Biochemist: The target is a DUF3558 family protein from Nocardiaceae: MLIARLRTVGVTGVAAVLLGGCGGSVKGTPVAELWDPCSIPSNALVGAGIDPAPLGSDKNPASTAAEAAFCTYATDSFDLTVYSFRAPMDARSTPEEAREEIEVGGRGAIRFDRPITPTWVSCIVGIDARSSSVELEARPDIVTPSNEDPCSVATKLTELLLPHLPR

The starting binder is a nanobody: EVQLAESGGGLVEPGGSLRLSCAASGRNFVIYRMGWGRQAPGKQRELVATIDTNGKTKYVDSVKGRFTISRDNAKNTVYLQMNSLKPEDTAVYYCNAIATGSSPEFLFSWGQGTQVTVSS

Here is the predicted structure of the unmutated complex.
Amino acid sequence: MLIARLRTVGVTGVAAVLLGGCGGSVKGTPVAELWDPCSIPSNALVGAGIDPAPLGSDKNPASTAAEAAFCTYATDSFDLTVYSFRAPMDARSTPEEAREEIEVGGRGAIRFDRPITPTWVSCIVGIDARSSSVELEARPDIVTPSNEDPCSVATKLTELLLPHLPR
Amino acid sequence: EVQLAESGGGLVEPGGSLRLSCAASGRNFVIYRMGWGRQAPGKQRELVATIDTNGKTKYVDSVKGRFTISRDNAKNTVYLQMNSLKPEDTAVYYCNAIATGSSPEFLFSWGQGTQVTVSS
């Protein structure tokens, strides 16, 4: 009323009422929330022998559907990178590797090598969630290499961290 | 992508010291594990020291206790302090950057190198 000329409050109320139905102003295309690969609890990481201080991360990857959020951690002899994708593994085809189907803690998984150089090879274990996927990459430390097989490391770490991965 | 430029090489007597510097340019220096490698004549290039994004260092046995890697994230610079130099340390020294995550083609970068010669 007279507050209509001083309508900072009353218009706020009217604007708030109108906003209830019009949440579509920026709701255009809801994007399935990308699972945060840095969300694994510190105690689970420590229990798996992983330094919980990330070496690096990108939780908001560039706009392409092919890009992943990631979080990278150190162990004594390997780096572990946890990747989070918006699509299942089949939708992100990886045609070149000899892919091994395995089971980790009762879940089906794909395991494969990822060469960085001819002599520096990491291993990836990938697991589908409902409409998304996660990959765990074990990359050997180049200065203090381990005799342990990268694929054995990736599989073991995936099993240890499995309760914290999306379903 | 990161570009790397080394400096500080030179001729030094056995037992001497040198400090190498590597200026990094490009975005996101803080997400790189940094390192120093070397290549002696007729030999393969080898990484000798690394420093991770949290400042944790690793060294090969042949330089441990003599070389110290450090980084200054504010200046996008990595250093190699080399003490008690030996003739077998003679090599071209290269700065190295290893990305955490991402595709393999951006994972691994080397600088142009700086010559270190240890000779009486």

Where do they meet?

Structural biologist: On a set of target strands and their neighbouring loops. Numbering sequentially along each chain, binder Arg33 in CDR1 pairs with target Asp79. CDR2 lies against target Leu55 and reaches Asp141, while CDR3 covers target Ile116, Trp120 and Arg139. All structures and outcomes here are computed predictions, not measurements.

Biochemist: In the first round, would Y32P be a gain or a loss for binding?

Structural biologist: A predicted gain, so it carries forward. Binder Tyr32 has no stable contact, whereas proline rests against target Leu55. Its compact, nonpolar ring suits a leucine and may also stiffen CDR1. Elsewhere, binder Thr100 gains a hydrogen bond to target Thr72.

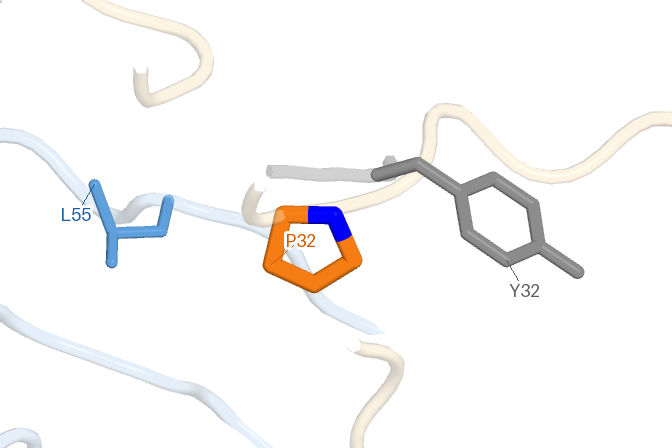
Y32P beside target Leu55, with the old side chain gray, the new one orange and target residues blue. Here and below, any dashes link polar atoms that lie close in one sampled model; a bond that most other predictions lack is treated as absent in the text.

Biochemist: I'm deciding whether to order P32I, T53W and N54V together. Better or worse than the best design so far?

Structural biologist: About the same in the prediction, so none is adopted. Binder Ile32 and Trp53 both lie against target Leu55, but positions 53 and 54 give up their hydrogen bonds to the target backbone. Added packing may offset those losses, though the individual effects can't be separated here.

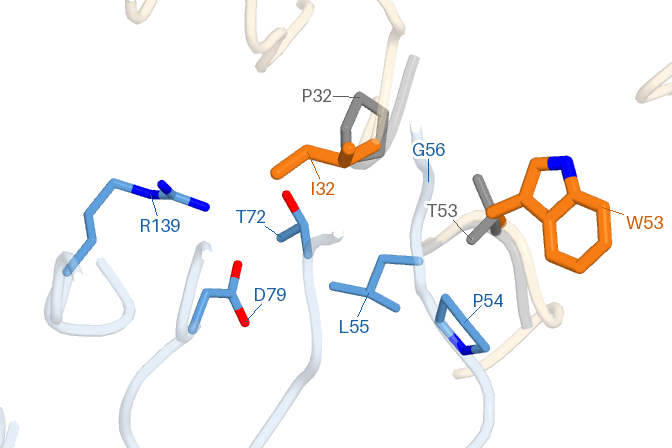
P32I and T53W with target residues including Pro54, Leu55 and Thr72.

Biochemist: Give me a call on S103R: keep, cut or indifferent?

Structural biologist: Indifferent; predicted binding is flat, and serine stays. Neither side chain at this CDR3 position finds a lasting partner on the target.

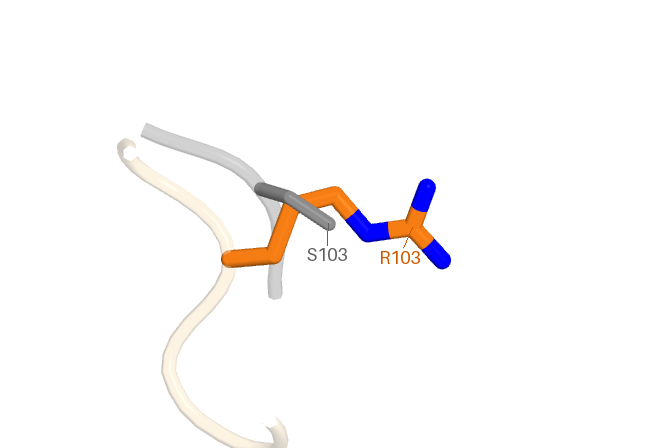
S103R, with no target residue near enough to draw.

Biochemist: Does L107Q undermine what the best design so far does well?

Structural biologist: No, it is predicted to keep pace, and leucine remains. Binder Leu107 only grazes target Arg114, Ile116 and Arg139. Glutamine's amide forms a hydrogen bond with that Arg139, which may just repay the cost of shedding water.

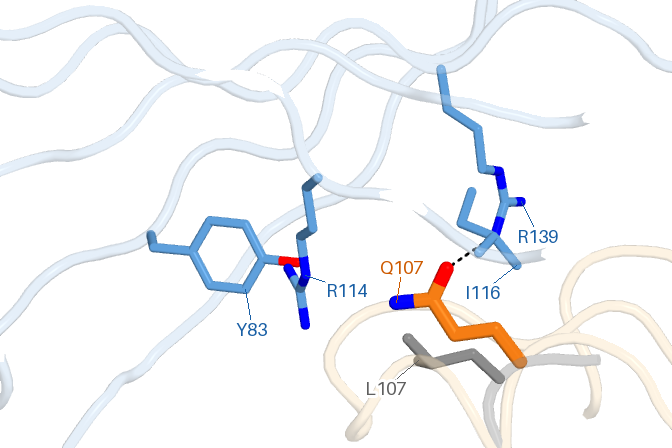
L107Q among target Tyr83, Arg114, Ile116 and Arg139.

Biochemist: If the N54M variant were made, would it lose grip?

Structural biologist: No, its modelled grip is about the same, so asparagine stays. Binder Asn54 in CDR2 hydrogen-bonds to the backbone of target Ala53. Methionine lies against that alanine instead, apparently an even trade.

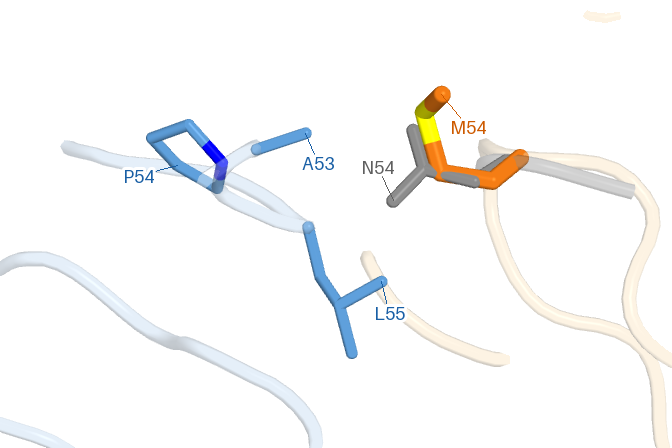
N54M beside target Ala53, Pro54 and Leu55.

Biochemist: True or false: with N54V alone, the binder no longer binds as well.

Structural biologist: True, it is predicted to bind less well and is dropped. Valine loses the hydrogen bond and scarcely reaches target Ala53. Since methionine manages without that bond, the likely problem is that a short, branched side chain offers little in exchange.

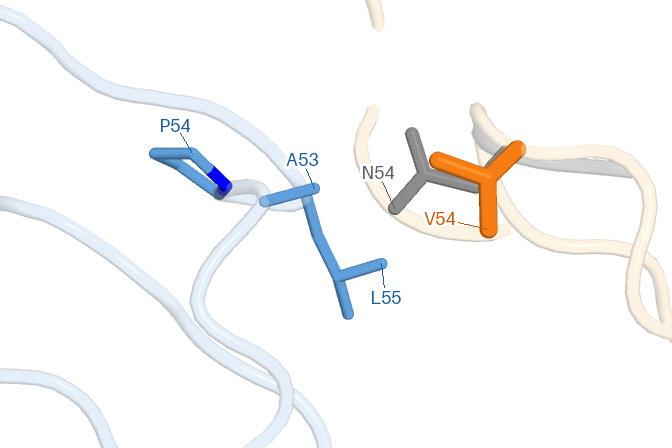
N54V beside target Ala53, Pro54 and Leu55.

Biochemist: Would T53F be a gain or a loss?

Structural biologist: Neither, by prediction, so threonine remains. Binder Thr53 hydrogen-bonds to the backbone of target Leu55, while phenylalanine leans on that leucine. Nonpolar contact again seems to substitute for a polar one.

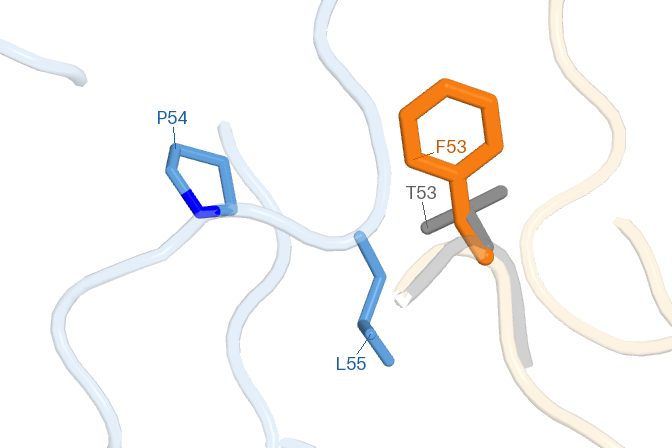
T53F next to target Pro54 and Leu55.

Biochemist: Suppose I order G101W. Does it bind better or worse?

Structural biologist: Worse; predicted binding drops, and it is set aside. Binder Gly101 in CDR3 skims target Phe70, Tyr83 and Arg114. Tryptophan presses against Phe70, and binder Phe106 gains contacts, but binder Ala99 loses its backbone hydrogen bond to target Arg139. The bulky ring may force a costly adjustment of the loop.

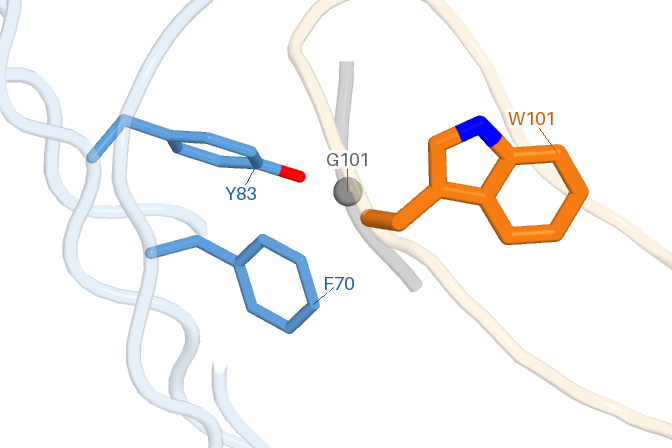
G101W with target Phe70 and Tyr83.

Biochemist: Keep, cut or indifferent on N54D?

Structural biologist: Cut; predicted binding is far worse. The bond to target Ala53 disappears and the nanobody shifts. Binder Lys58 loses its hold on target Asp76 and Thr144, and binder Arg33 ends up near the similarly charged target Arg139. Aspartate is about asparagine's size, so charge is the probable cause, perhaps through repulsion from target Asp51 or backbone carbonyls.

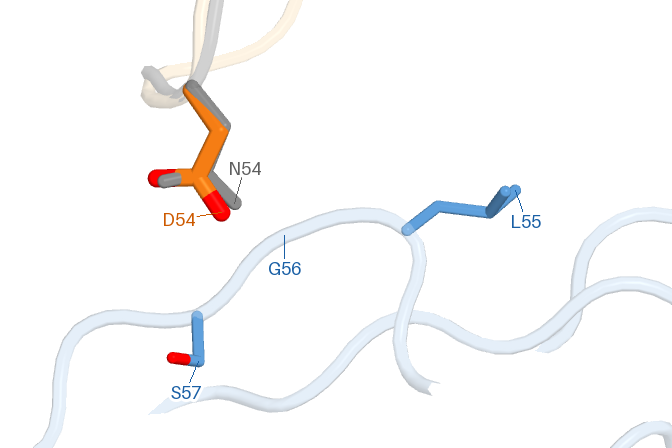
N54D near target Leu55, Gly56 and Ser57, with the old binder laid onto the new pose.

Biochemist: Does N54R undermine the interface?

Structural biologist: No, computed binding keeps pace, though without a gain asparagine stays. Arginine replaces the backbone bond with a salt bridge to target Asp51 and contact with target Leu55. That fits a patch that accepts positive charge more readily than negative.

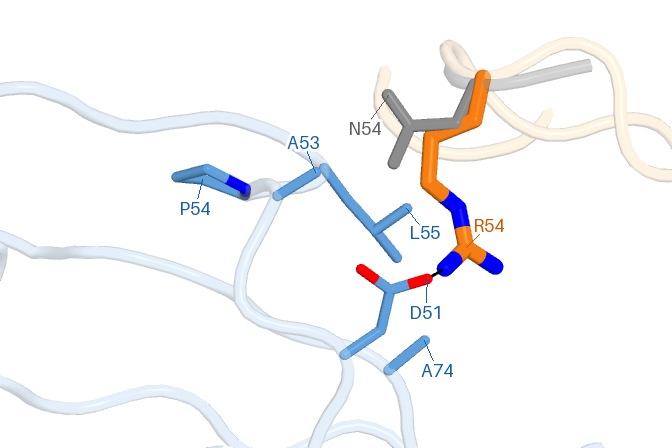
N54R with target residues including Asp51, Ala53 and Leu55.

Biochemist: Would a variant combining I98Q, S103R and P104G lose grip?

Structural biologist: No, its grip is predicted to tighten, and all three carry forward. Binder Gln98 lies against target Trp120 as isoleucine does. Positions 103 and 104, previously without stable partners, now engage: Arg103 forms a salt bridge with target Glu67, and the Gly104 backbone hydrogen-bonds to target Tyr83 and Arg114. Binder Phe106 settles onto target Ile116, Trp120 and Arg139, although binder Ala99 and Thr100 lose hydrogen bonds.

S103R alone makes no difference, so replacing proline with glycine may free the loop to use the arginine. Still, the credit belongs to the combination.

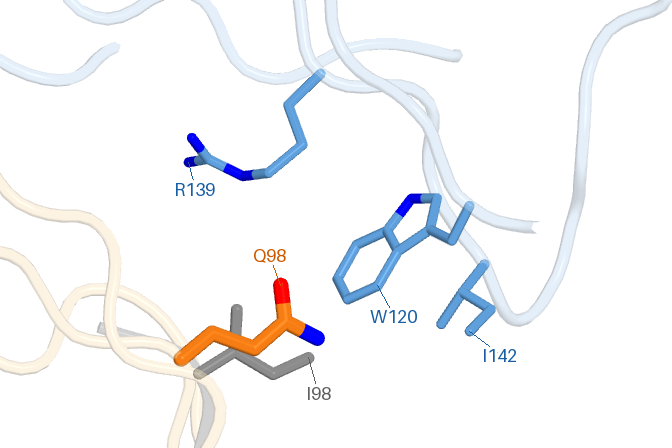
I98Q with target Trp120, Arg139 and Ile142.

Biochemist: True or false: with R33K, it no longer binds as well as the best design so far.

Structural biologist: False; it is expected to bind about as well, and arginine remains. Lysine preserves the salt bridge to target Asp79 and adds one to target Asp141. Either positive side chain seems to satisfy this acidic patch.

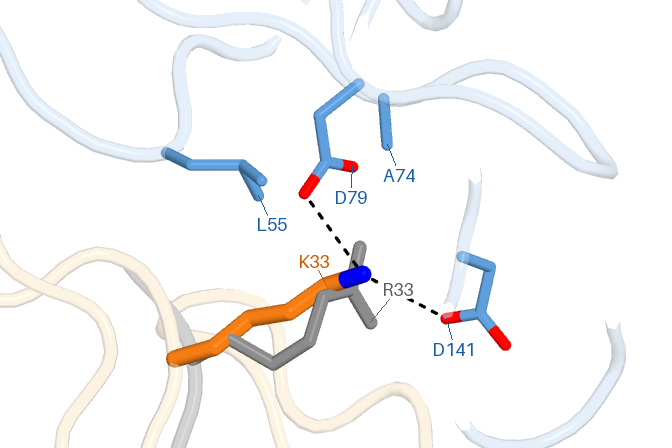
R33K among target Leu55, Ala74, Asp79 and Asp141.

Biochemist: Is F108D a gain or a loss?

Structural biologist: Neither in the prediction, so phenylalanine stays. Binder Phe108 touches target Ile116, Thr117 and Trp120, while aspartate retains only the tryptophan. The contacts don't explain why losing that packing costs so little.

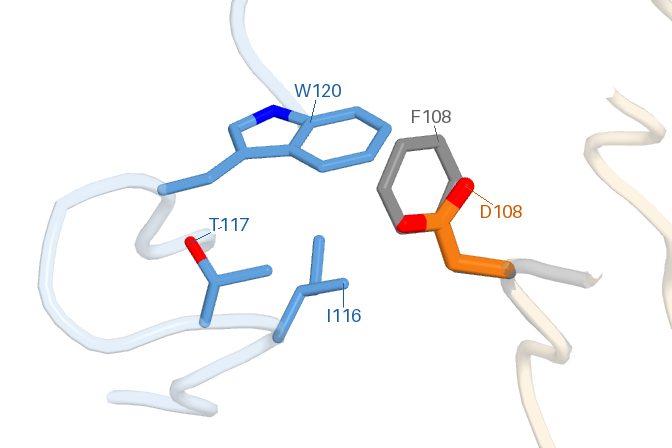
F108D against target Ile116, Thr117 and Trp120.

Biochemist: If I order G101T, should I expect better or worse binding?

Structural biologist: Expect about the same; it isn't adopted. Like glycine, threonine only brushes target Phe70. Binder Gly104 loses its backbone hydrogen bonds, while framework Leu47 gains contact with target Val143, possibly evening things out.

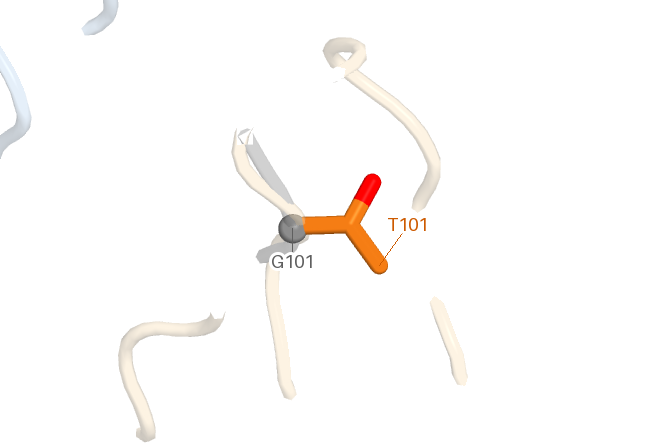
G101T, with no target residue close enough to show.

Biochemist: What's your call on D52E: keep, cut or indifferent?

Structural biologist: Cut; modelled binding worsens. Both side chains at this CDR2 position touch target Leu55, but the longer glutamate brings its charge close to target Asp79. Repulsion plausibly drives the accompanying shift in pose, in which binder Pro32 leaves Leu55 and binder Thr53 and Asn54 lose their bonds to the target backbone.

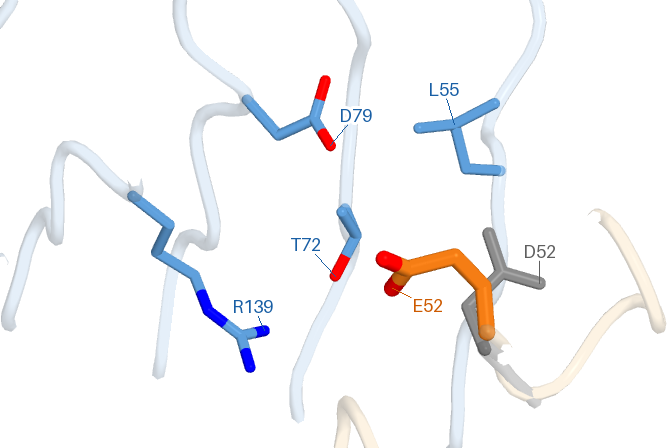
D52E near target Leu55, Thr72, Asp79 and Arg139, with the old binder laid onto the new pose.

Biochemist: Does N54W undermine what already works?

Structural biologist: No, it keeps pace in the prediction, and asparagine is retained. Tryptophan hydrogen-bonds to the backbone of target Ala53 and Pro54 and rests on the alanine. There is evidently room for bulk, but no reward for it.

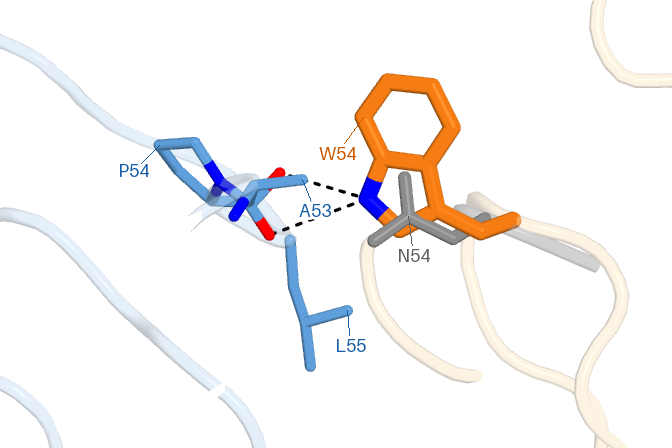
N54W beside target Ala53, Pro54 and Leu55.

Biochemist: Would G101V loosen the grip?

Structural biologist: No, the predicted grip tightens, and valine is kept. It makes only glancing contact with target Phe70, as glycine does, so the differences lie elsewhere. Binder Arg103 gives up its salt bridge with target Glu67 and lies across target Tyr83 and Phe85. Binder Lys56 pairs with target Asp76, and binder Gly104 loses its backbone bonds.

Valine may favor a more useful loop shape. Similarly shaped threonine brings no gain, however, so branching alone can't explain it.

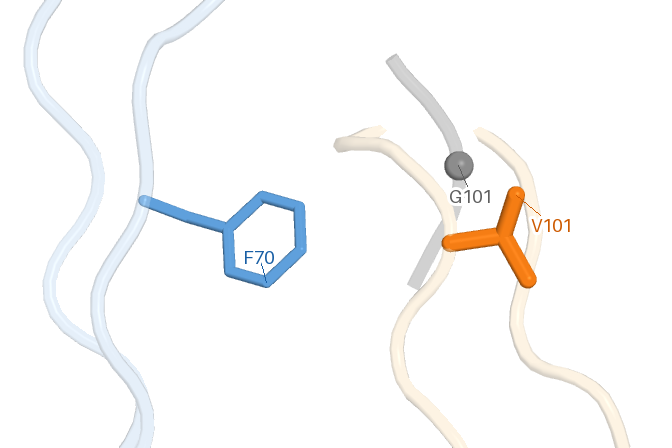
G101V next to target Phe70.

Biochemist: True or false: R103Y leaves it binding less well than the best design so far.

Structural biologist: False; predicted binding is comparable, so arginine stays. Binder Arg103 lies on target Tyr83 and Phe85 and forms a salt bridge with target Glu135, but sits near positive target Arg114. Tyrosine keeps the packing and hydrogen-bonds to both charged residues. Losing an attraction and a repulsion together may cancel out.

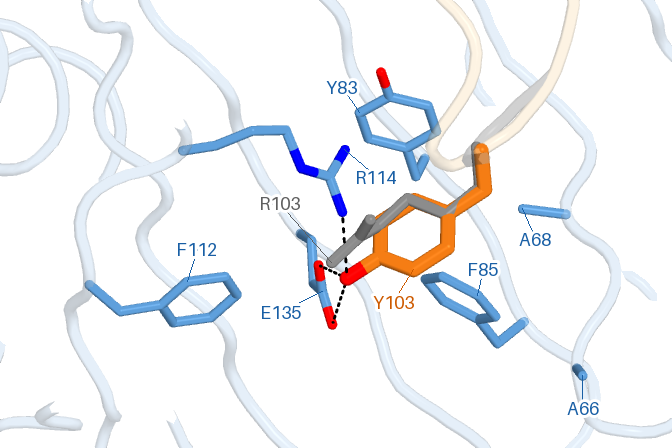
R103Y with target residues including Tyr83, Phe85, Arg114 and Glu135.

Biochemist: Which design comes out best overall?

Structural biologist: The one carrying Y32P, I98Q, G101V, S103R and P104G. It is predicted to bind far better than the start, with a confidently modelled interface: EVQLAESGGGLVEPGGSLRLSCAASGRNFVIPRMGWGRQAPGKQRELVATIDTNGKTKYVDSVKGRFTISRDNAKNTVYLQMNSLKPEDTAVYYCNAQATVSRGEFLFSWGQGTQVTVSS

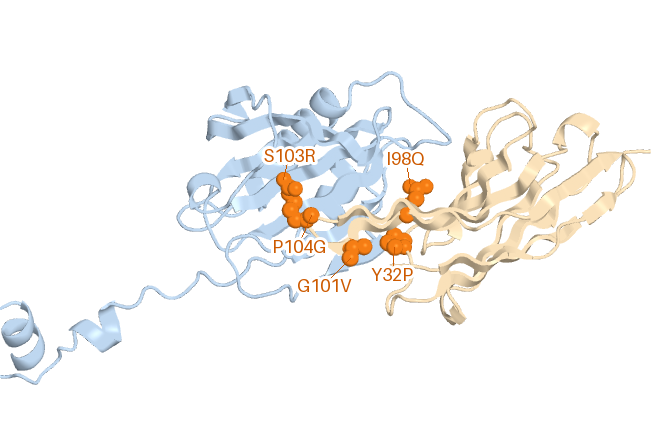
The whole final complex, with the target pale blue, the binder pale orange and side chains that differ from the start as orange spheres.

Biochemist: So what does this target want from a binder?

Structural biologist: The predictions favor positive side chains facing its acidic residues: binder Arg33, or lysine there, at target Asp79, binder Lys56 at target Asp76, and binder Lys58 at target Asp141. Around target Leu55, they favor proline at binder position 32 and the short aspartate at 52. Positions 53 and 54 can either hydrogen-bond to the target backbone or pack against it.

In CDR3, they favor valine at 101, the combination of Gln98, Arg103 and Gly104, and a side chain at 103 that covers target Tyr83 and Phe85, which tyrosine also does. Binder Phe106 and Phe108 cover the patch around target Trp120, though 108 need not be aromatic.

They argue against aspartate at 54 above all, and also against valine there on its own, glutamate at 52 and tryptophan at 101. An extra contact often leaves predicted binding flat, so judge each change by what happens across the whole interface.